Redesigning a nanobody against ecarpholin S

The target is the basic phospholipase A2 homolog ecarpholin S, from Echis carinatus: SVVELGKMIIQETGKSPFPSYTSYGCFCGGGERGPPLDATDRCCLAHSCCYDTLPDCSPKTDRYKYKRENGEIICENSTSCKKRICECDKAVAVCLRKNLNTYNKKYTYYPNFWCKGDIEKC

The starting binder is a nanobody, numbered sequentially rather than by an antibody scheme: EVQLLESGGGLVQPGGSLRLSCAASGFTYSYNFESWVRQAPGKGPEWVSGIEQGDGETYYADSVKGRFTISRDNSKNTLYLQMNSLRAEDTAVYYCARLEYLDLFGSKWYRGQGTLVTVSS

Predicted structure:
């Protein structure tokens, strides 16, 4: 759920998801039109695409469990949806961490109506 | 229906001042981030300033720091931009934009039609 995702992002990046990632670029915090502005924005596009592979799951509300071993997120879930949601969320948290060095504050509050590209395909 | 209505734009000489207003109506959710963005003719959009609902923390682009002041009157649901020491490069259409937070990873931007600021001798 958004609870676990928010915790992962804080733990990985040291940034609060609100406001650092809830309206970043064209794809962090929602959005259908590109182009993604930078690597951080591409992380969020990939996360949206990951959720799109789960049409019968409820990623925003379905709670799951995870743990950390040697800093690595381990998705420990018995149901297919919980495990797959956890893996999507892990992927974006790791991706955001990897790209912190290029995080750009000018994109933190990027209006989505300036995203005038085509609808991005996964 | 939701609306954002900008006013206060016009023609001003370099070094002059203007105050922009943005009246908001029709919004049912009060958690938001409000901002001013601008677009000069033939240029890409530029974020100018923002203010968070709640604690009222303010943010400015480097190009306007010390010259522009964002503020909000919650009783009137109106956002302001005080622009001082105006320069020719401040010439643009200024848009009021409002971000409504739906949840941690869902949000929606709204914007008005814009108000033109021309800084010219």
């Amino acid at each position: 759920s958004v609870v676990e995702l928010g915790k992962m992002i804080i733990q990985e990046t040291g940034k609060s998801p609100f406001p650092s990632y809830t309206s970043y670029g064209c794809f962090c915090g929602g959005g259908e039109r590109g182009p993604p502005l930078d690597a951080t924005d591409r992380c969020c596009l990939a996360h949206s695409c990951c959720y799109d592979t789960l049409p019968d799951c409820s990623p925003k509300t379905d709670r799951y469990k995870y743990k950390r071993e040697n800093g690595e997120i381990i998705c420990e879930n018995s149901t297919s949806c919980k495990k797959r949601i956890c893996e999507c969320d892990k992927a974006v948290a790791v991706c955001l961490r990897k790209n912190l060095n290029t995080y750009n504050k000018k994109y933190t509050y990027y209006p989505n109506f300036w995203c005038k590209g085509d609808i991005e395909k996964c | 229906e939701v609306q954002l209505l900008e006013s206060g734009g016009g023609l001003v000489q370099p070094g002059g001042s203007l105050r922009l207003s943005c009246a908001a109506s029709g919004f049912t959710y009060s958690y938001n981030f409000e901002s001013w963005v601008r677009q000069a003719p033939g240029k890409g959009p530029e974020w100018v300033s923002g203010i968070e609902q709640g604690d009222g923390e303010t943010y400015y682009a480097d190009s306007v720091k010390g010259r522009f002041t964002i503020s909000r009157d919650n009783s009137k649901n109106t956002l302001y931009l005080q622009m001082n020491s105006l320069r020719a490069e401040d010439t643009a259409v200024y848009y009021c934009a409002r971000l409504e937070y739906l949840d941690l990873f869902g949000s929606k931007w709204y914007r008005g039609q814009g108000t033109l600021v021309t800084v010219s001798s």

All structures and outcomes here are computed, so they are plausible predictions that no experiment has checked.

1. The first variant is p.Ser107Tyr, in the binder's CDR3 loop. The starting design has no reliable placement on the target, so the contacts of Ser107 are unknown. The variant scores just as poorly as the start, which remains the current lead. Adding an aromatic ring here leaves the placement unresolved.

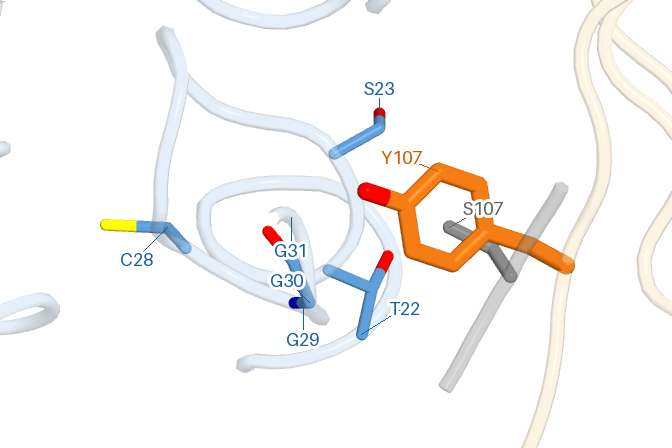
The p.Ser107Tyr swap, with the old side chain in gray, the new one in orange and target residues, including Thr22, Ser23 and Gly29, in blue. Throughout, dashed lines are the polar contacts of just the one model drawn; the text follows the consensus of the predictions, so the two can differ.

2. The swap p.Asp103Gly removes an acidic CDR3 side chain whose partners are likewise unknown. Predicted binding stays equally poor, and Asp103 is retained. With neither design settled on the target, the tie says little about what this position needs.

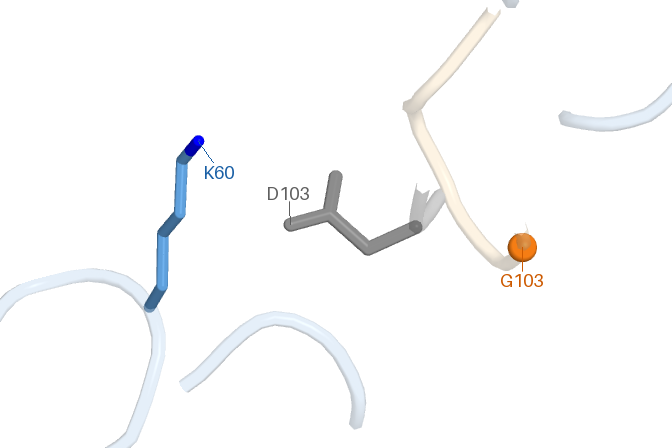
The p.Asp103Gly swap, shown with target Lys60.

3. Also in CDR3, p.Phe105Leu exchanges an aromatic ring with no assignable contacts for a smaller, branched hydrophobic group. Predicted affinity is slightly higher, and this variant becomes the current lead. Its placement is still too uncertain for contacts to explain the gain.

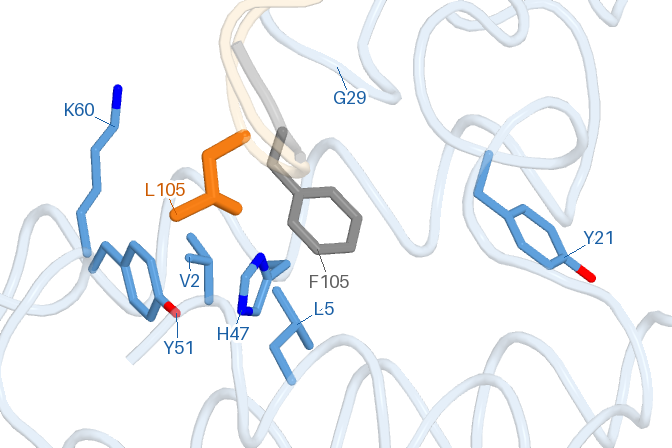
The p.Phe105Leu swap among target residues including Val2, Leu5, Tyr51 and Lys60.

4. In CDR1, p.Phe33Trp enlarges an aromatic residue that cannot be located reliably against the target. The predicted effect is roughly neutral, and the current lead keeps Phe33. The larger ring brings no clearer picture of the complex.

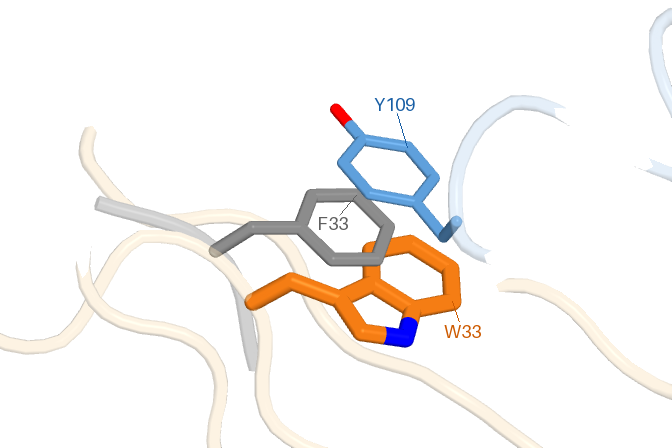
The p.Phe33Trp swap, shown with target Tyr109.

5. The swap p.Glu52Arg reverses a charge in CDR2, where the glutamate has no known partner. This variant is predicted to bind far better and becomes the current lead. The complex is now defined well enough to read, yet Arg52 only grazes target Tyr109. Direct contacts do not explain so large a gain, which might reflect either removing the negative charge or adding the positive one.

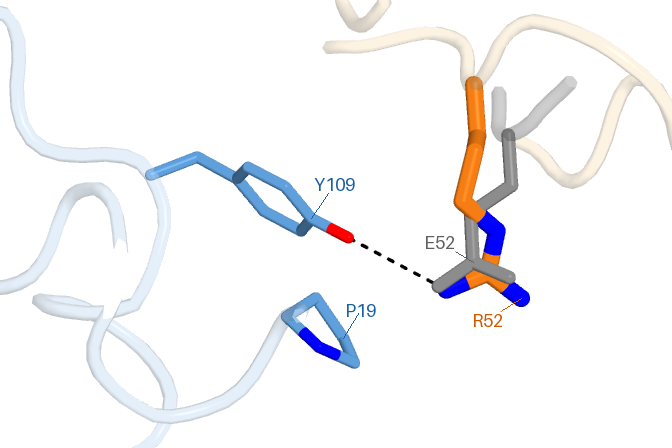
The p.Glu52Arg swap, with target Pro19 and Tyr109.

6. The variant p.Phe33Ile/p.Leu99His alters CDR1 and CDR3 together. Both original residues rest against target Tyr109, and Leu99 also meets target Ser23. The predicted effect is slightly negative, so neither swap is kept. Ile33 still touches Tyr109, while His99 keeps Ser23, leaves Tyr109 and hydrogen-bonds to the backbone of target Thr22. The new bond may not repay the lost hydrophobic packing, though the two swaps cannot be judged separately.

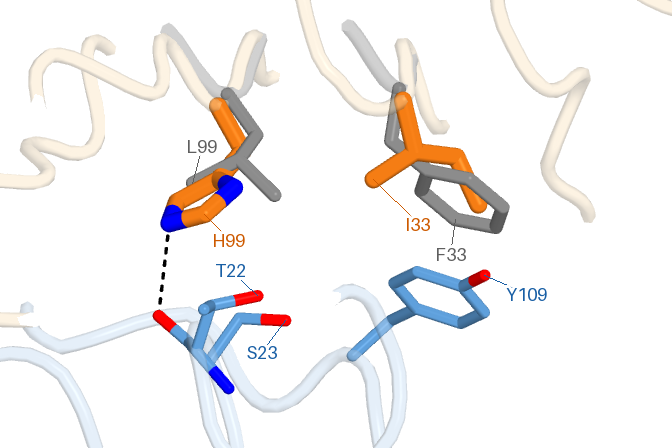
The p.Phe33Ile/p.Leu99His swaps, with target Thr22, Ser23 and Tyr109.

7. In CDR3, p.Tyr101Met replaces a residue that lies against target Phe18 and Thr22 and hydrogen-bonds to the latter. Predicted affinity is about the same, and the current lead stands. Met101 touches both residues without the hydrogen bond. Nearby, binder Leu104 gains target Leu5, Pro17 and Thr22, while binder Leu105 loses Pro17. The tyrosine's ring and hydroxyl seem dispensable, perhaps because the rearranged packing compensates.

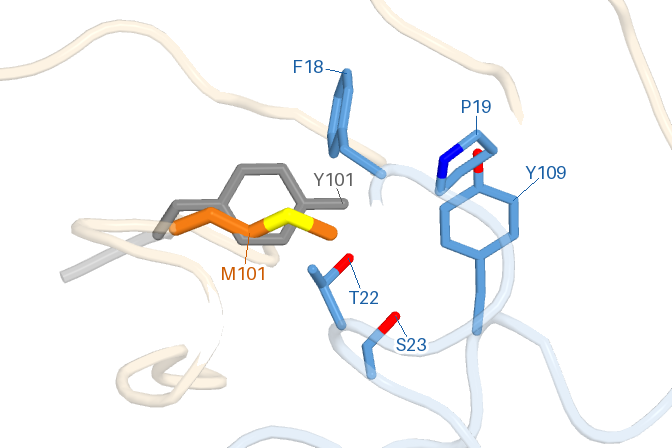
The p.Tyr101Met swap, with target residues including Phe18 and Thr22.

8. The variant p.Tyr101Ile/p.Asp103Gly changes the same tyrosine along with Asp103, which forms a salt bridge to target Lys60. It is predicted to bind worse and is set aside. Ile101 touches target Phe18 but not Thr22, Gly103 has no stable partner, and binder Leu105 trades target Leu5 and Pro17 for Lys60. Losing the salt bridge is a plausible cause, as is the flexibility glycine adds to a loop, but neither swap is isolated here.

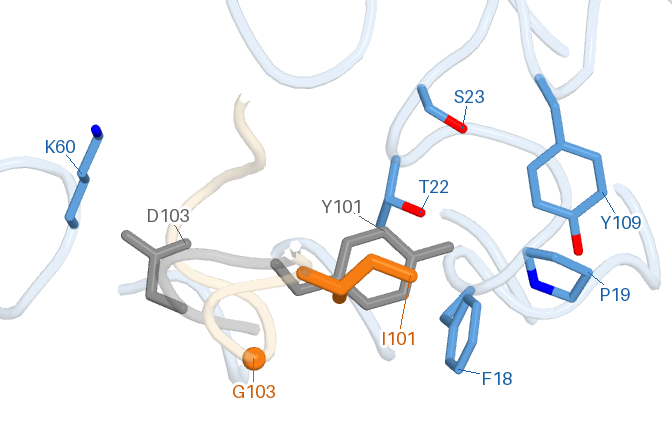
The p.Tyr101Ile/p.Asp103Gly swaps, with target residues including Phe18, Thr22 and Lys60.

9. In p.Arg52Ser/p.Tyr101Ile, the residues replaced are the arginine that skims target Tyr109 and the tyrosine on target Phe18 and Thr22. The variant is slightly inferior by the score and is not adopted. Ser52 makes no lasting contact, whereas Ile101 keeps the packing without the hydrogen bond. If the isoleucine is not masking a larger loss, this mild result suggests that much of the earlier gain at position 52 comes from removing glutamate.

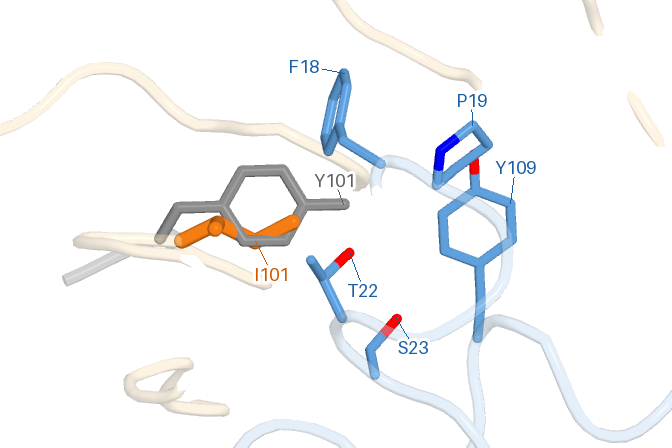
The p.Tyr101Ile swap, with target residues including Phe18, Thr22 and Tyr109.

10. The variant p.Tyr101Ile/p.Gly106Ser pairs that swap at the target's Phe18 and Thr22 with a change to a CDR3 glycine that just brushes target Gly29. Predicted affinity is higher, and both swaps enter the current lead. Ile101 meets Phe18 and Thr22, and Ser106 hydrogen-bonds to target Lys60. Binder Leu104 gains target Leu5 and Pro17, while Leu105 exchanges Pro17 for target Tyr51. These leucine shifts also occur in variant 9, so the serine's bond is an attractive explanation, although Ser106 is not tested alone.

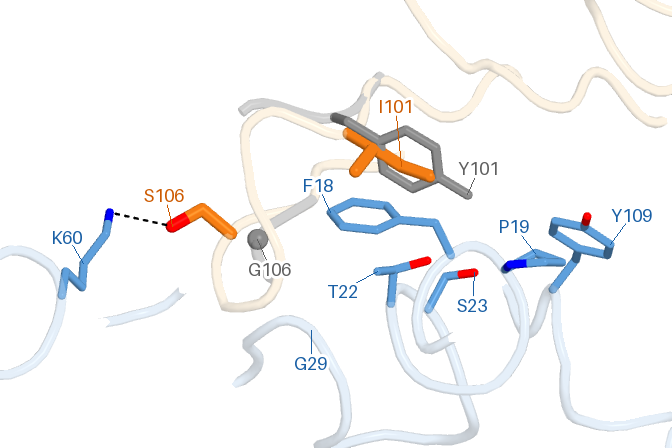
The p.Tyr101Ile/p.Gly106Ser swaps, with target residues including Phe18, Thr22, Gly29 and Lys60.

11. Next comes p.Asn32Tyr/p.Leu104Val. Asn32 in CDR1 has no persistent contact, while Leu104 in CDR3 covers a hydrophobic patch of target Val2, Leu5, Pro17 and Phe18. The predicted effect is negative, leaving the current lead in place. Tyr32 finds no partner either, and Val104 gains target Gly6 but loses Phe18. The shorter side chain may fill the patch less well, though the tyrosine could share the blame.

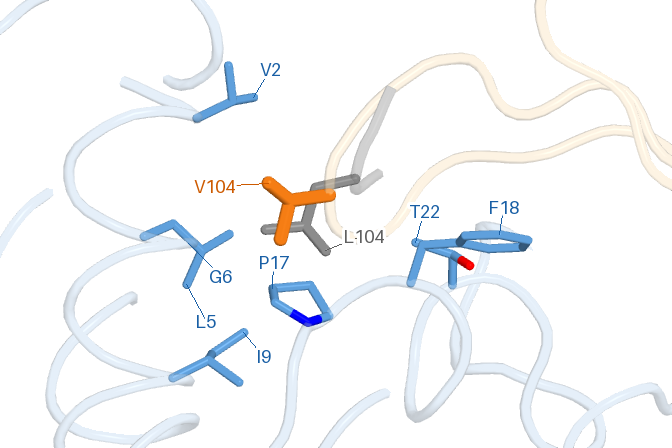
The p.Leu104Val swap, with target residues including Val2, Leu5, Gly6 and Pro17.

12. On its own, p.Leu104Val shortens the leucine lying across that same patch. Predicted affinity is probably lower, and Leu104 stays. Valine retains target Val2, Leu5 and Pro17 but again misses Phe18, and binder Ser107 loses a hydrogen bond to the backbone of target Gly29. This tentatively suggests that leucine's reach helps seat the surrounding loop.

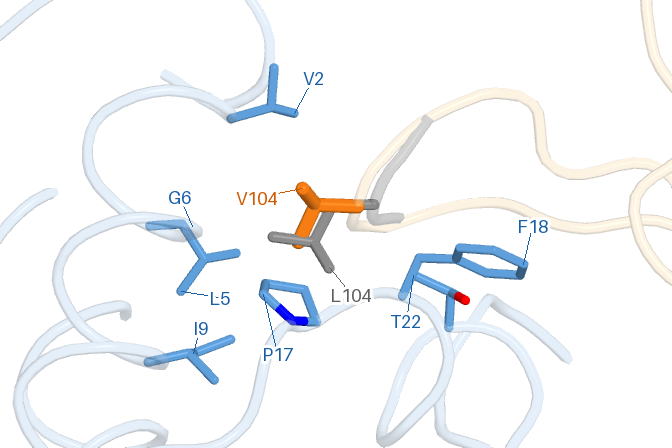
The p.Leu104Val swap, with target residues including Leu5, Pro17 and Phe18.

13. The variant p.Arg52Met/p.Ile101Asp replaces the arginine at the edge of target Tyr109 and the isoleucine against target Phe18 and Thr22. It is predicted to bind far worse and is dropped. Met52 reaches Phe18, but Asp101 holds no steady contact, and binder Leu99 loses target Ser23 and Tyr109. A carboxylate is costly to strip of water beside a nonpolar ring, making Asp101 the likelier culprit, although Met52 may contribute.

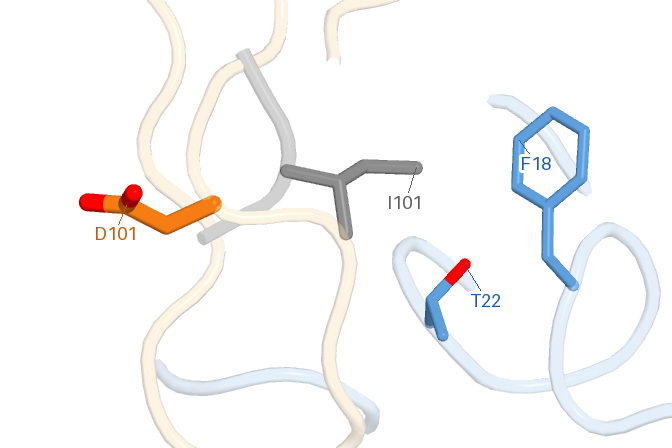
The p.Ile101Asp swap, with target Phe18 and Thr22.

14. Both ends of CDR3 change in p.Leu99Thr/p.Trp109Met. Leu99 touches target Ser23 and Tyr109, while the binder's Trp109 lies along the target from Tyr109 to Phe113 and hydrogen-bonds to the backbone of target Tyr110. Predicted affinity is far lower, so both original residues remain. Thr99 disengages, and Met109, though touching target Ser23, Pro111, Asn112 and Phe113, loses Tyr109, Tyr110 and the bond. Methionine has neither tryptophan's broad face nor its NH donor, which probably matters, but the penalty belongs to the pair.

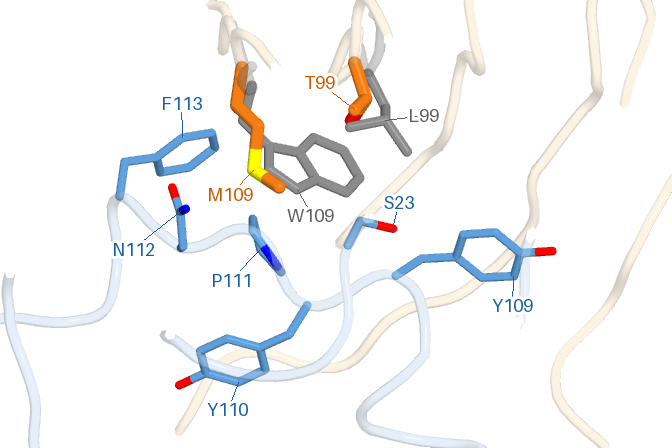
The p.Leu99Thr/p.Trp109Met swaps, with target Ser23 and Tyr109 through Phe113.

15. The variant p.Asp103Gly/p.Leu104Val alters the aspartate paired with target Lys60 and the leucine on the hydrophobic patch. It is inferior by the score and is not carried forward. Gly103 merely skims target Thr22. Val104 loses target Phe18, adds target Gly6 and hydrogen-bonds through its backbone to Thr22. These additions apparently fail to offset the missing salt bridge and altered packing.

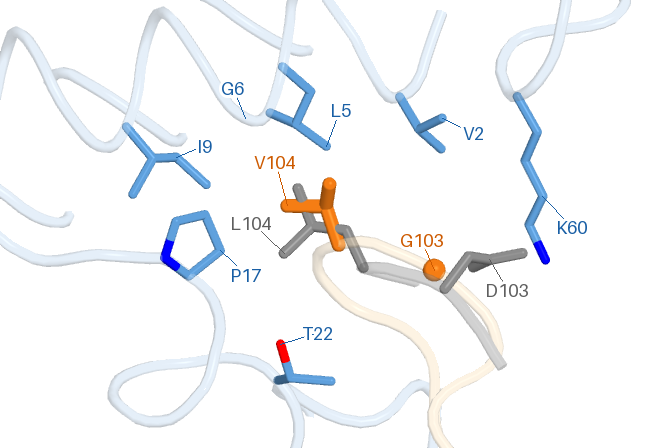
The p.Asp103Gly/p.Leu104Val swaps, with target residues including Leu5, Gly6, Thr22 and Lys60.

16. The swap p.Ile101Val trims a carbon from the side chain facing target Phe18 and Thr22. The predicted effect is positive, and this variant becomes the current lead. Val101 has the same partners, so the contacts do not explain the improvement. A more compact hydrophobic group may simply fit with less strain.

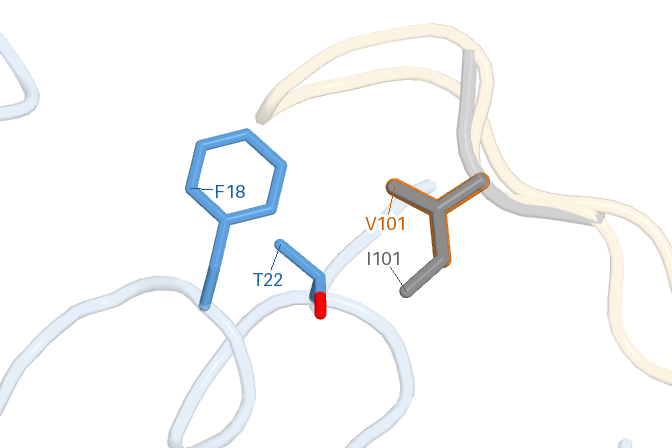
The p.Ile101Val swap, with target Phe18 and Thr22.

17. In p.Leu104Val/p.Lys108Leu, the leucine on target Val2, Leu5, Pro17 and Phe18 changes alongside a CDR3 lysine with no regular target partner. Predicted affinity is essentially unchanged, and the current lead is retained. Val104 keeps Phe18 but loses Val2, which binder Asp103 picks up, and Leu108 remains unengaged. A new bond between the backbones of binder Leu105 and target Gly30 may offset the shorter side chain, or Leu108 may help indirectly.

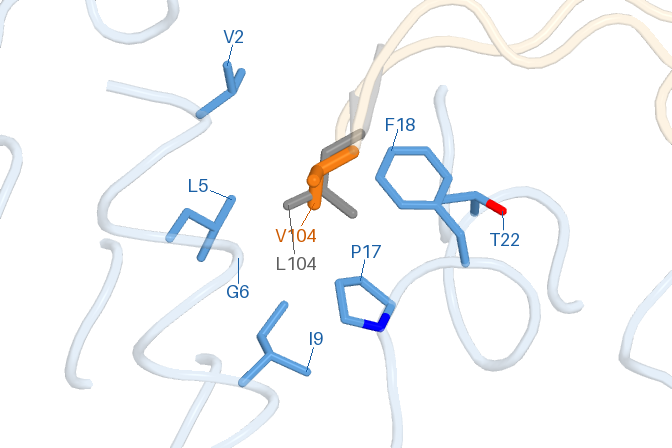
The p.Leu104Val swap, with target residues including Val2, Pro17 and Phe18.

18. The swap p.Leu104Val is now made alone with Val101 present, where the leucine still spans the same patch. The variant is predicted to bind worse, so leucine stays. Val104 exchanges target Phe18 for Thr22, while binder Asn32 and Arg52 come into contact with Phe18. This isolates the cost of the swap and supports the inference that valine is too short to span the target's Val2 and Phe18 together.

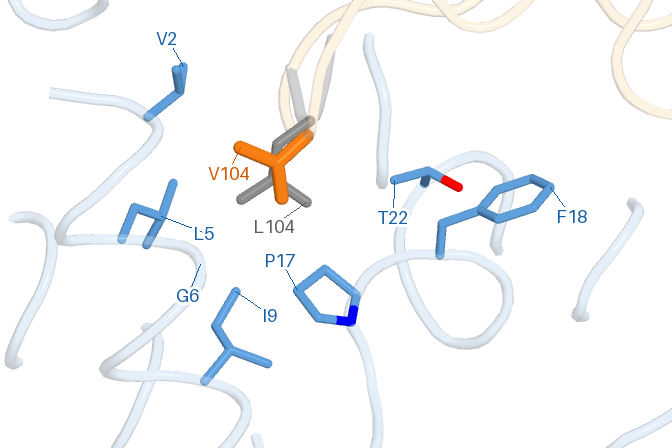
The p.Leu104Val swap, with target residues including Val2, Phe18 and Thr22.

19. The variant p.Leu102Arg/p.Leu104Val changes two CDR3 leucines, the first without a stable contact and the second on the hydrophobic patch. Predicted affinity is lower, and neither swap is kept. Arg102 finds no partner, and Val104 holds target Leu5 and Pro17 while losing Val2 and Phe18. Reduced coverage of the patch is a likely reason, with the effect of the added charge unresolved.

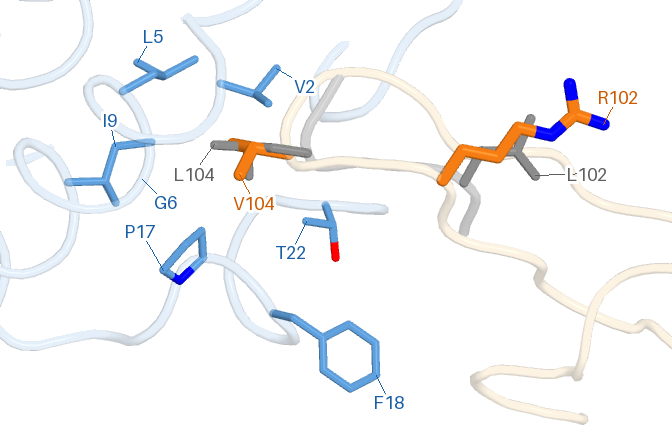
The p.Leu102Arg/p.Leu104Val swaps, with target residues including Val2, Leu5, Pro17 and Phe18.

The best design overall is variant 16, which carries p.Glu52Arg/p.Tyr101Val/p.Phe105Leu/p.Gly106Ser relative to the start. It is predicted to bind far better than the starting nanobody, with moderate confidence in the modelled interface.

Its sequence is: EVQLLESGGGLVQPGGSLRLSCAASGFTYSYNFESWVRQAPGKGPEWVSGIRQGDGETYYADSVKGRFTISRDNSKNTLYLQMNSLRAEDTAVYYCARLEVLDLLSSKWYRGQGTLVTVSS

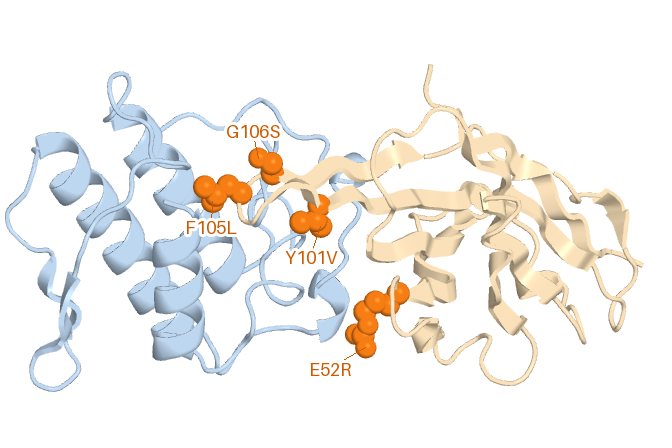
The whole final complex, with the target in pale blue, the binder in pale orange and side chains that differ from the start as orange spheres.

Against this target, the predictions favor an interface carried mainly by CDR3, with hydrophobic side chains of well-matched size. Leu104 spans target Val2, Leu5, Pro17 and Phe18, and Leu105 extends the coverage to target Tyr51 and Lys60. At binder position 101, facing target Phe18 and Thr22, compact valine is preferred to isoleucine. Polar residues complement this packing: acidic Asp103 and the hydroxyl of Ser106 engage target Lys60, and Ser107 bonds to the target backbone at Thr22 and Gly29.

The target's stretch from Tyr109 to Trp114 appears to suit broad, largely nonpolar contact. The binder's Trp109 covers much of it, supported by Phe33 and Leu99 on target Tyr109, Ala97 and Arg111 on target Phe113, and framework residues Val37, Pro45 and Trp47 on target Trp114. At binder position 52, arginine is strongly favored over glutamate despite making little contact.

The predictions argue against shortening Leu104 to valine. With less certainty, because the evidence comes from paired swaps, they also argue against placing an acid at position 101, removing the Asp103 salt bridge, or shrinking Leu99 and Trp109 together.